# Binder Recognition of an Hpt Domain-Containing Protein

The site on the Hpt domain-containing protein from Hominibacterium faecale posed a problem of mixed chemistry. Its helices presented a long stretch of aliphatic and aromatic side chains interspersed with polar and charged groups, so a partner had to cover the nonpolar surface without leaving those groups unsatisfied.

Target sequence: MAVLKEIFKKYGADYETTMSRFMGNEQMYLRILAMLPRDENLHKLDHALQAGDYQAAFDAAHTLKGMAGNLGLRSSLFSFFRSFFYLL

Starting 64-residue minibinder: ELEEFMEEQEENPVSFLEHAEEFEELMREMPPEEPEPAARFLLRIFRRILEQFVEDLEEELGEN

Backbone model:
Amino acid sequence: MAVLKEIFKKYGADYETTMSRFMGNEQMYLRILAMLPRDENLHKLDHALQAGDYQAAFDAAHTLKGMAGNLGLRSSLFSFFRSFFYLL
Amino acid sequence: ELEEFMEEQEENPVSFLEHAEEFEELMREMPPEEPEPAARFLLRIFRRILEQFVEDLEEELGEN
Repeated sequence: MAVLKEIFKKYGADYETTMSRFMGNEQMYLRILAMLPRDENLHKLDHALQAGDYQAAFDAAHTLKGMAGNLGLRSSLFSFFRSFFYLL
Repeated sequence: ELEEFMEEQEENPVSFLEHAEEFEELMREMPPEEPEPAARFLLRIFRRILEQFVEDLEEELGEN
């Protein structure tokens, strides 16, 4: 229990706020979080960058940002996404 | 300098969370000529951070 809170802190997520969104279901959170690194929008973003299609890259990145926010990562990844959109 | 910074972060992607503002400043001071390498770096870092978070949680929550 305290270890999970420390893991969330390591990645900049607030355990209590995030878990309230998931009704305290830690296993559900993990299943949804595990989908994000394998999400189709990562592949779309990579492909869009190779093609020079920066509108498609922006759209995919924006979707990924929304997903990260739902997982409690909006604050920790704020500078990451700002850097990303600056490049686009 | 930006390329050196990116190489350092790839060895420990999670540490990028603490250095993301420094990365932003470097890009503003020395904008890359082509955006693709830096953008692909950010994509790789994003994926690696999430993978590590998943691994840490899987270790603590155990097997399904």

All structures and outcomes described here came from computation, not from experiment. The binder met the target with its second and third helices. Each candidate was made from, and compared with, the best design so far, called the parent. Mutations always refer to the binder.

## Helix 2 and the start of helix 3

The set Phe23His + Ala38Met + Leu43Lys was predicted to match the parent. Lys43 kept leucine's packing and added a salt bridge to target Asp46, while Met38 stayed against target Leu87. In helix 2, His23 lost the contact with target Ser83, so a gain and a loss may have cancelled.

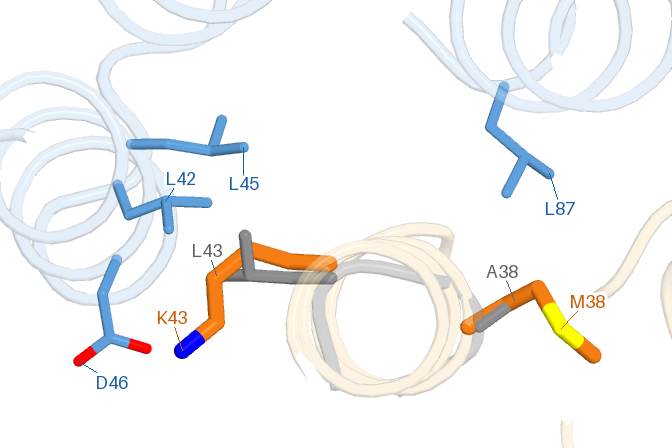
Leu43Lys and Ala38Met near target Leu42, Leu45, Asp46 and Leu87, with old side chains gray, new ones orange and target residues blue. These views use one predicted model apiece and draw its polar contacts as dashes; the text follows the consensus of the predictions, so the two can differ.

Against the parent, Glu24Lys + Met27Ile + Gln52Met was modelled as equivalent. Lys24 replaced a salt bridge to target Arg82 with a like charge, whereas Ile27 extended its packing to target Tyr86. Met52 preserved the backbone hydrogen bond to target Tyr11.

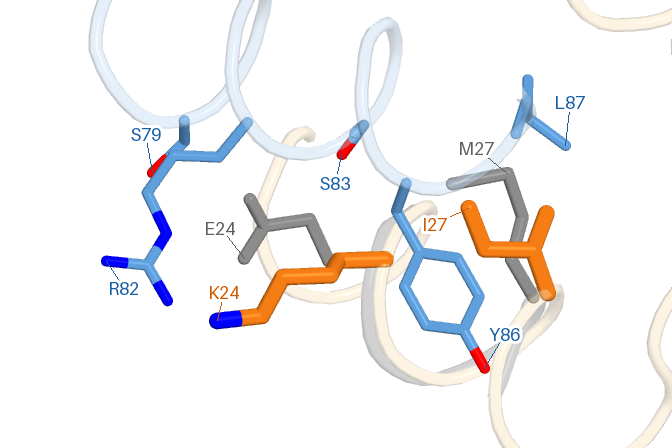
Met27Ile and Glu24Lys beside target Arg82, Ser83, Tyr86 and Leu87.

The binding prediction for Glu36Met + Ala39Ile was no change. Early in helix 3, Met36 settled against target Leu49 and Tyr54, and Ile39 reached target Phe84 and Leu87. The contacts did not explain why this extra nonpolar packing brought no benefit.

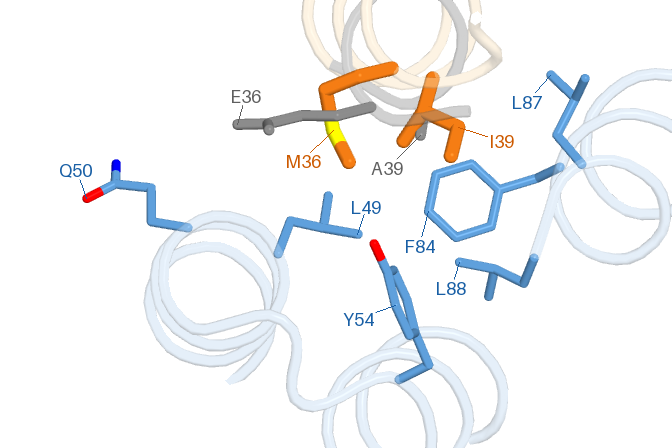
Ala39Ile and Glu36Met among target Leu49, Tyr54, Phe84 and Leu87.

Pro35His stood level with the parent in the prediction. Histidine lay against target Leu87 as proline had, suggesting that either ring could serve at this end of helix 3.

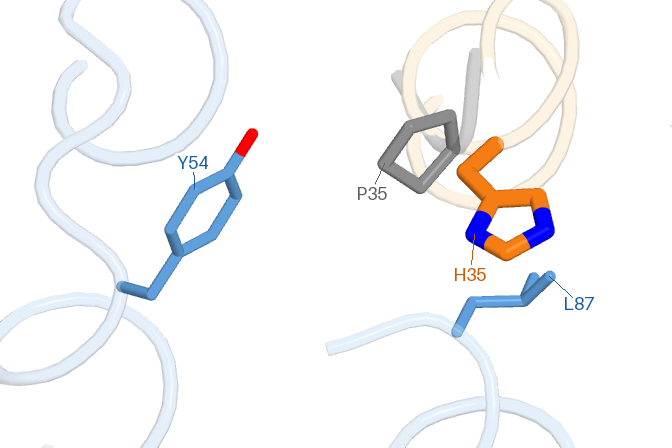
Pro35His with target Tyr54 and Leu87.

Glu36Arg, compared with the parent, was computed to be equivalent. Glutamate had only grazed the target, while arginine hydrogen-bonded to the backbone of target Gln50 and leaned on target Tyr54. Competition from water may have limited the value of that bond.

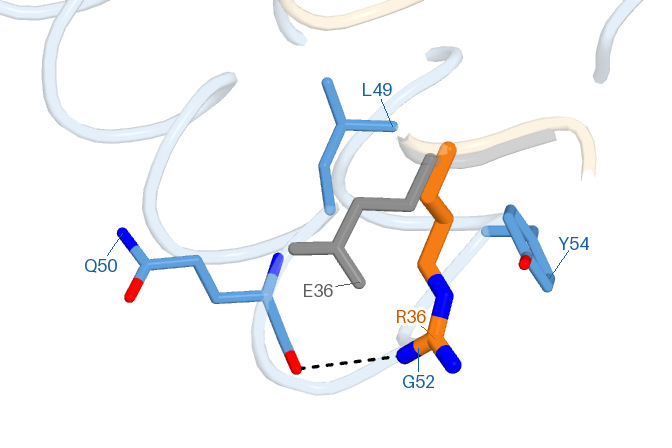
Glu36Arg near target Leu49, Gln50 and Tyr54.

## Along both contact helices

For Leu17Val + Leu43Ala, predicted binding was unchanged. Val17 in helix 2 kept target Ser76 but lost Tyr11, and Ala43 in helix 3 retained only target Leu45. The full bulk of these leucines appeared dispensable.

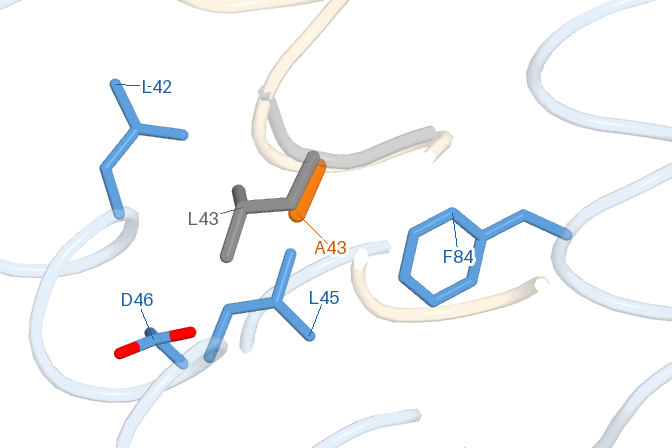
Leu43Ala facing target Leu42, Leu45, Asp46 and Phe84.

Leu57Val was expected to match the parent. Late in helix 3, valine gave up target Ile7, Phe8 and Tyr29, kept Leu30, and picked up Leu4 and Leu33. One set of nonpolar neighbours apparently substituted for another.

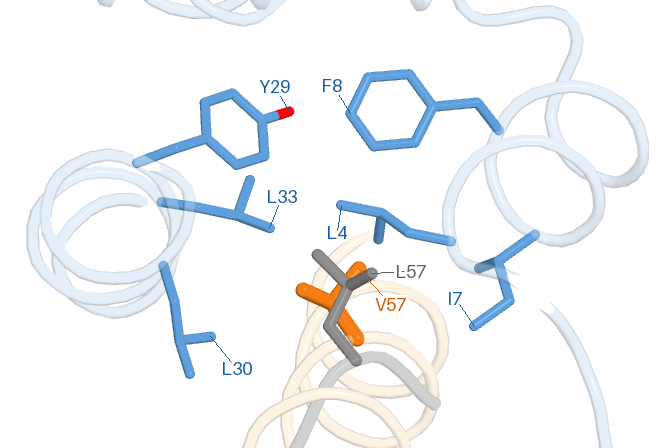
Leu57Val among target Leu4, Ile7, Phe8, Tyr29, Leu30 and Leu33.

Relative to the parent, Met27Phe + Glu36Arg + Ala38Pro was modelled as equivalent. Phe27 and Pro38 lost their predecessors' hold on target Leu87, which Arg36 merely brushed, and packing around target Ser83 thinned. Why these losses carried no evident cost was unclear.

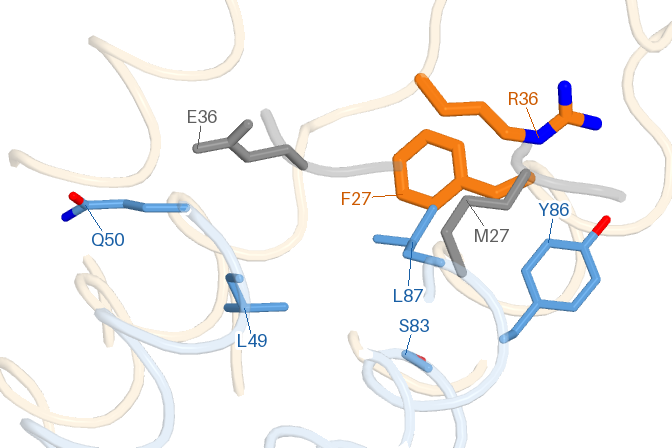
Met27Phe and Glu36Arg with target Leu49, Gln50, Ser83 and Leu87.

The computed verdict on Glu21Val + Phe46Leu + Leu61Met was no change. Phe46 had filled a hydrophobic pocket of target Leu36, Leu42, Leu64, Leu77, Phe80 and Phe81, of which leucine reached only Leu77 and Phe80. Position 21 remained marginal, but new contacts from binder Met61 and Glu63 to target Gln27 may have compensated.

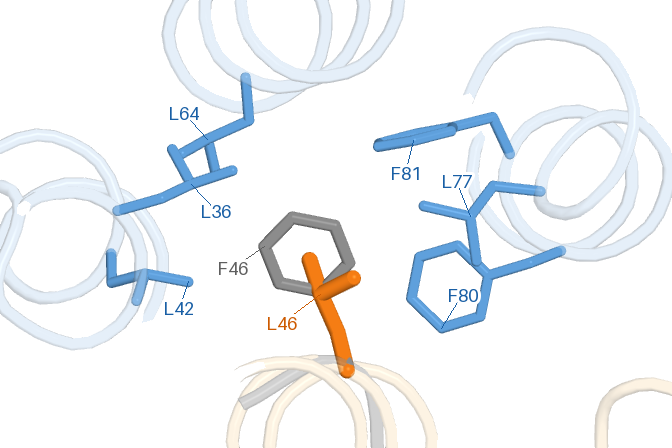
Phe46Leu among target Leu36, Leu42, Leu64, Leu77, Phe80 and Phe81.

## The charged margins

The pair Glu24Val + Arg28Glu was predicted to equal the parent. Val24 surrendered the salt bridge to target Arg82, while Glu28 formed one where arginine had presented a like charge. In effect, the ion pair moved one turn along helix 2.

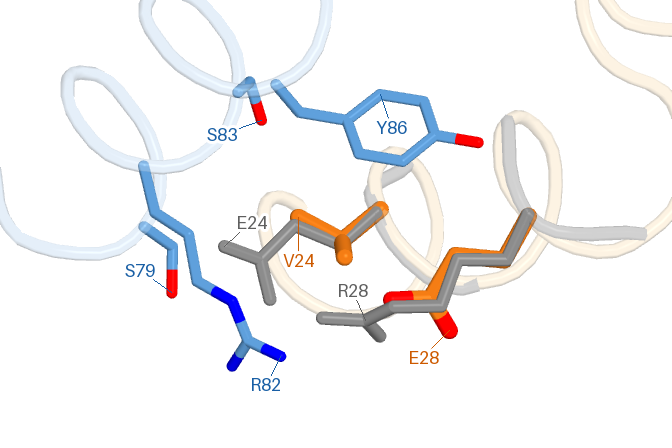
Glu24Val and Arg28Glu around target Ser79, Arg82, Ser83 and Tyr86.

Glu60Leu + Leu61Ile was comparable to the parent in modelled binding. Leu60 covered the same target Val3, Leu4 and Ile7 as glutamate, whose methylene groups may already have sufficed. Ile61 exchanged target Leu4 for Gln27.

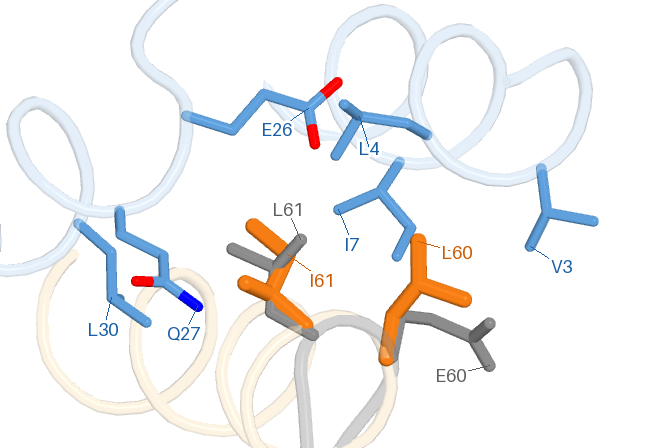
Leu61Ile and Glu60Leu beside target Val3, Leu4, Ile7, Gln27 and Leu30.

The prediction for Glu36Lys was unchanged binding. Lysine rested on target Leu49, which glutamate had scarcely reached. Like the arginine variant, it suggested that charge mattered little at this position.

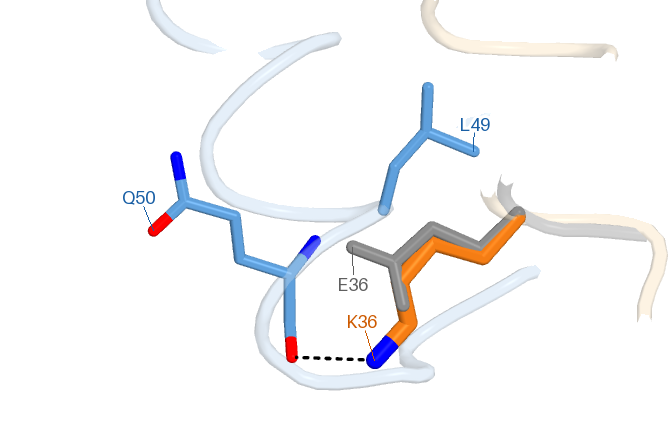
Glu36Lys next to target Leu49 and Gln50.

Arg40Lys + Glu60Lys was computed to stand even with the parent. Lys40 conserved the positive charge and the salt bridge to target Asp46. At the far end of helix 3, Lys60 lost target Leu4 but still lay along Val3 and Ile7.

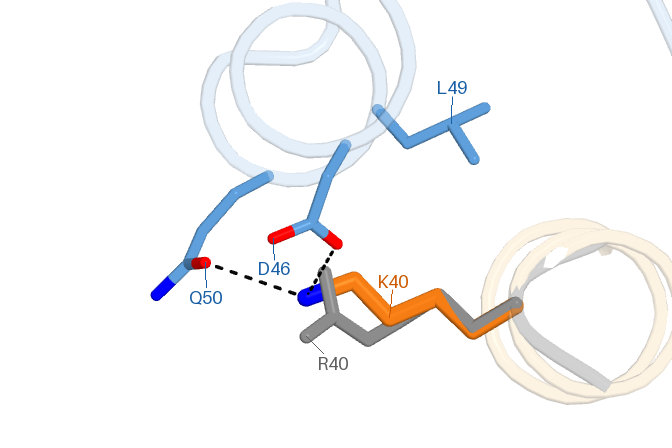
Arg40Lys with target Asp46, Leu49 and Gln50.

## The central face of helix 3 and its neighbours

Against the parent, Ala20Val + Leu50Lys was predicted to bind more weakly. Leu50 had contacted target Leu36 and Pro37, whereas lysine lay against target Leu33 and Leu36, plausibly paying to bring a charge into nonpolar surroundings. Val20 stayed on target Ser79, but binder Glu24 and Met27 lost some packing, so either mutation could have contributed.

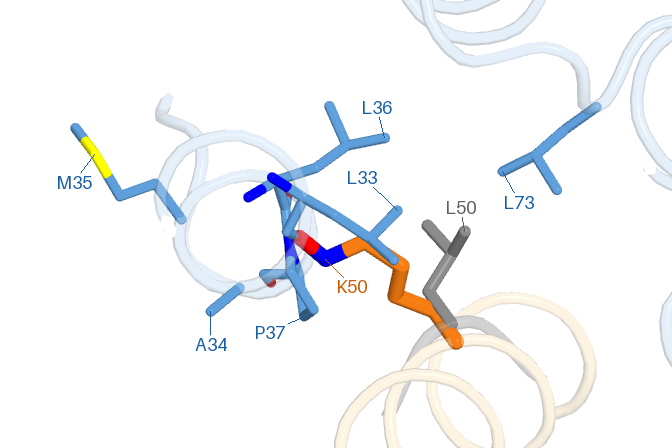
Leu50Lys against target Leu33, Leu36, Pro37 and Leu73.

The binding prediction for Met27Ile + Leu50Ile was a gain, and this candidate replaced the starting design as parent. Both isoleucines kept the earlier contacts, with Ile27 adding target Tyr86 and Ile50 adding target Leu33. Broader nonpolar coverage was a likely cause, although neither mutation was tested alone.

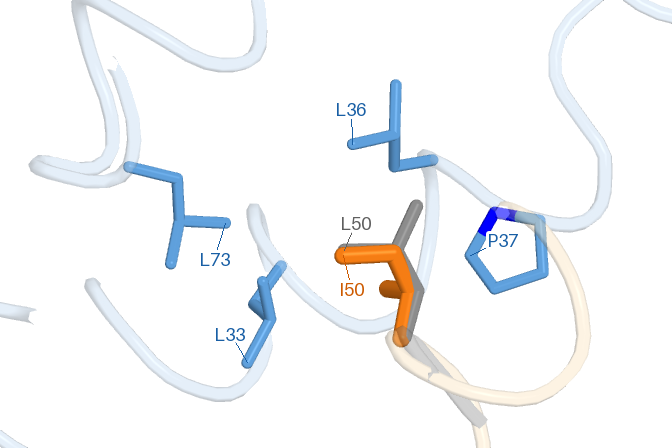
Leu50Ile against target Leu33, Leu36, Pro37 and Leu73.

Glu24Asn + Met30Leu + Pro35His was predicted to match the new parent and was not kept. Asn24 traded interactions with target Ser79 and Arg82 for a hydrogen bond to Ser83. His35 hydrogen-bonded to the backbone of target Leu87, which the binder's loop residue Leu30 only skimmed. New hydrogen bonds perhaps offset the lost salt bridge.

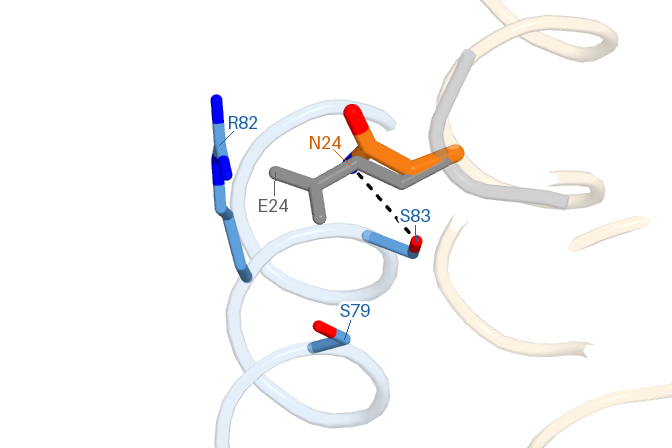
Glu24Asn near target Ser79, Arg82 and Ser83.

Pro35His + Leu42Phe + Leu43Pro was stronger than the parent in modelled binding and was carried forward. Binder Phe42 retained target Phe80, Ser83 and Phe84 and added Leu87, its ring plausibly suiting this aromatic patch. Pro43 kept target Leu45 and Asp46 while exchanging target Leu42 for Leu49, and was accommodated despite proline's tendency to disturb helices. His35 kept target Leu87 but lost Tyr54. Pro35His alone had been neutral in the starting design, but the contributions here could not be separated.

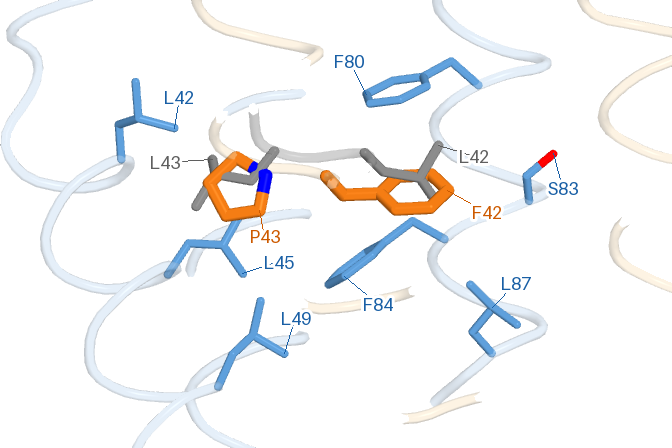
Leu42Phe and Leu43Pro among target Leu45, Leu49, Phe80, Phe84 and Leu87.

The computed result for Phe23Tyr + Ile49Val was a loss, and the parent was retained. Binder Phe23 had rested on target Ser83, and Ile49 by now on target Leu77. Both contacts became faint, and binder Ile27 also lost target Ser83. The added hydroxyl, the shorter side chain or both may have loosened the fit.

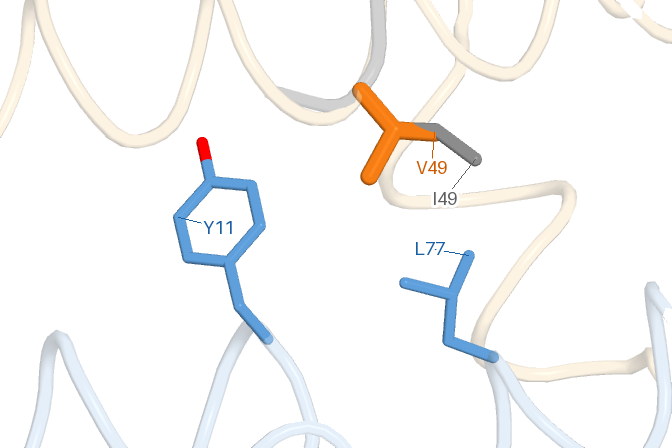
Ile49Val with target Tyr11 and Leu77.

Phe53Leu was predicted to outperform the parent and was adopted. Leucine relinquished target Ile7, Phe8 and Tyr29, kept Tyr11, Leu33 and Leu73, and gained a backbone hydrogen bond to target Tyr11. As the only mutation, it accounted for the gain, perhaps because a smaller side chain let helix 3 seat more comfortably.

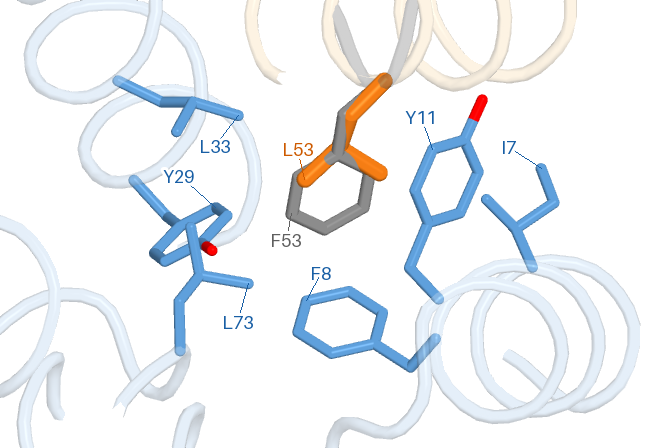
Phe53Leu among target Ile7, Phe8, Tyr11, Tyr29, Leu33 and Leu73.

## The interface as a whole

The best design combined Met27Ile + Pro35His + Leu42Phe + Leu43Pro + Leu50Ile + Phe53Leu. Its predicted binding was far better than that of the starting design, and its interface was modelled with confidence.

Final sequence: ELEEFMEEQEENPVSFLEHAEEFEELIREMPPEEHEPAARFFPRIFRRIIEQLVEDLEEELGEN

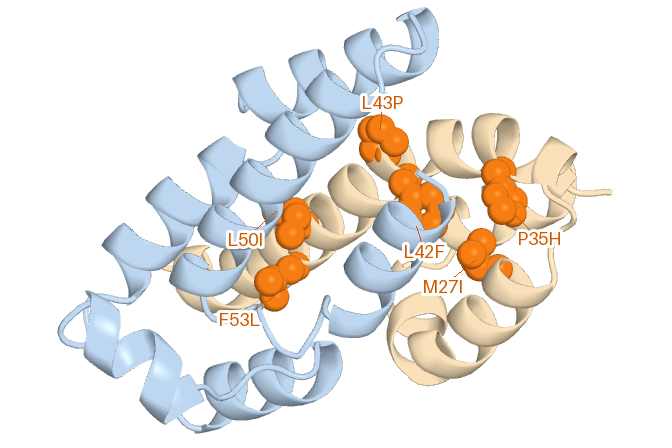
The final complex, with the target pale blue, the binder pale orange and side chains that differ from the start as orange spheres.

The predictions favored a continuous nonpolar face on helix 3. It placed binder Phe42 against target Phe80 and Phe84, binder Ile50 against target Leu33, Leu36 and Pro37, and leucine in preference to phenylalanine at position 53, beside target Tyr11. Binder Ile27 extended the coverage from helix 2 to target Tyr86 and Leu87. Of these preferences, only Leu53 was isolated, and His35 and Pro43 arrived together with Phe42. Binder Phe46 and Leu57 made broad hydrophobic contacts, although smaller nonpolar residues were tolerated there.

At the margins, binder Glu24 and Asp56 paired with target Arg82 and Lys10, but candidates that altered charge at positions 24, 28, 36 or 60 brought no predicted advantage. The combinations to avoid were lysine at 50 with valine at 20, and valine at 49 with tyrosine at 23. Overall, the predictions favored well-fitted nonpolar side chains in the centre of the interface over simply adding bulk or contacts.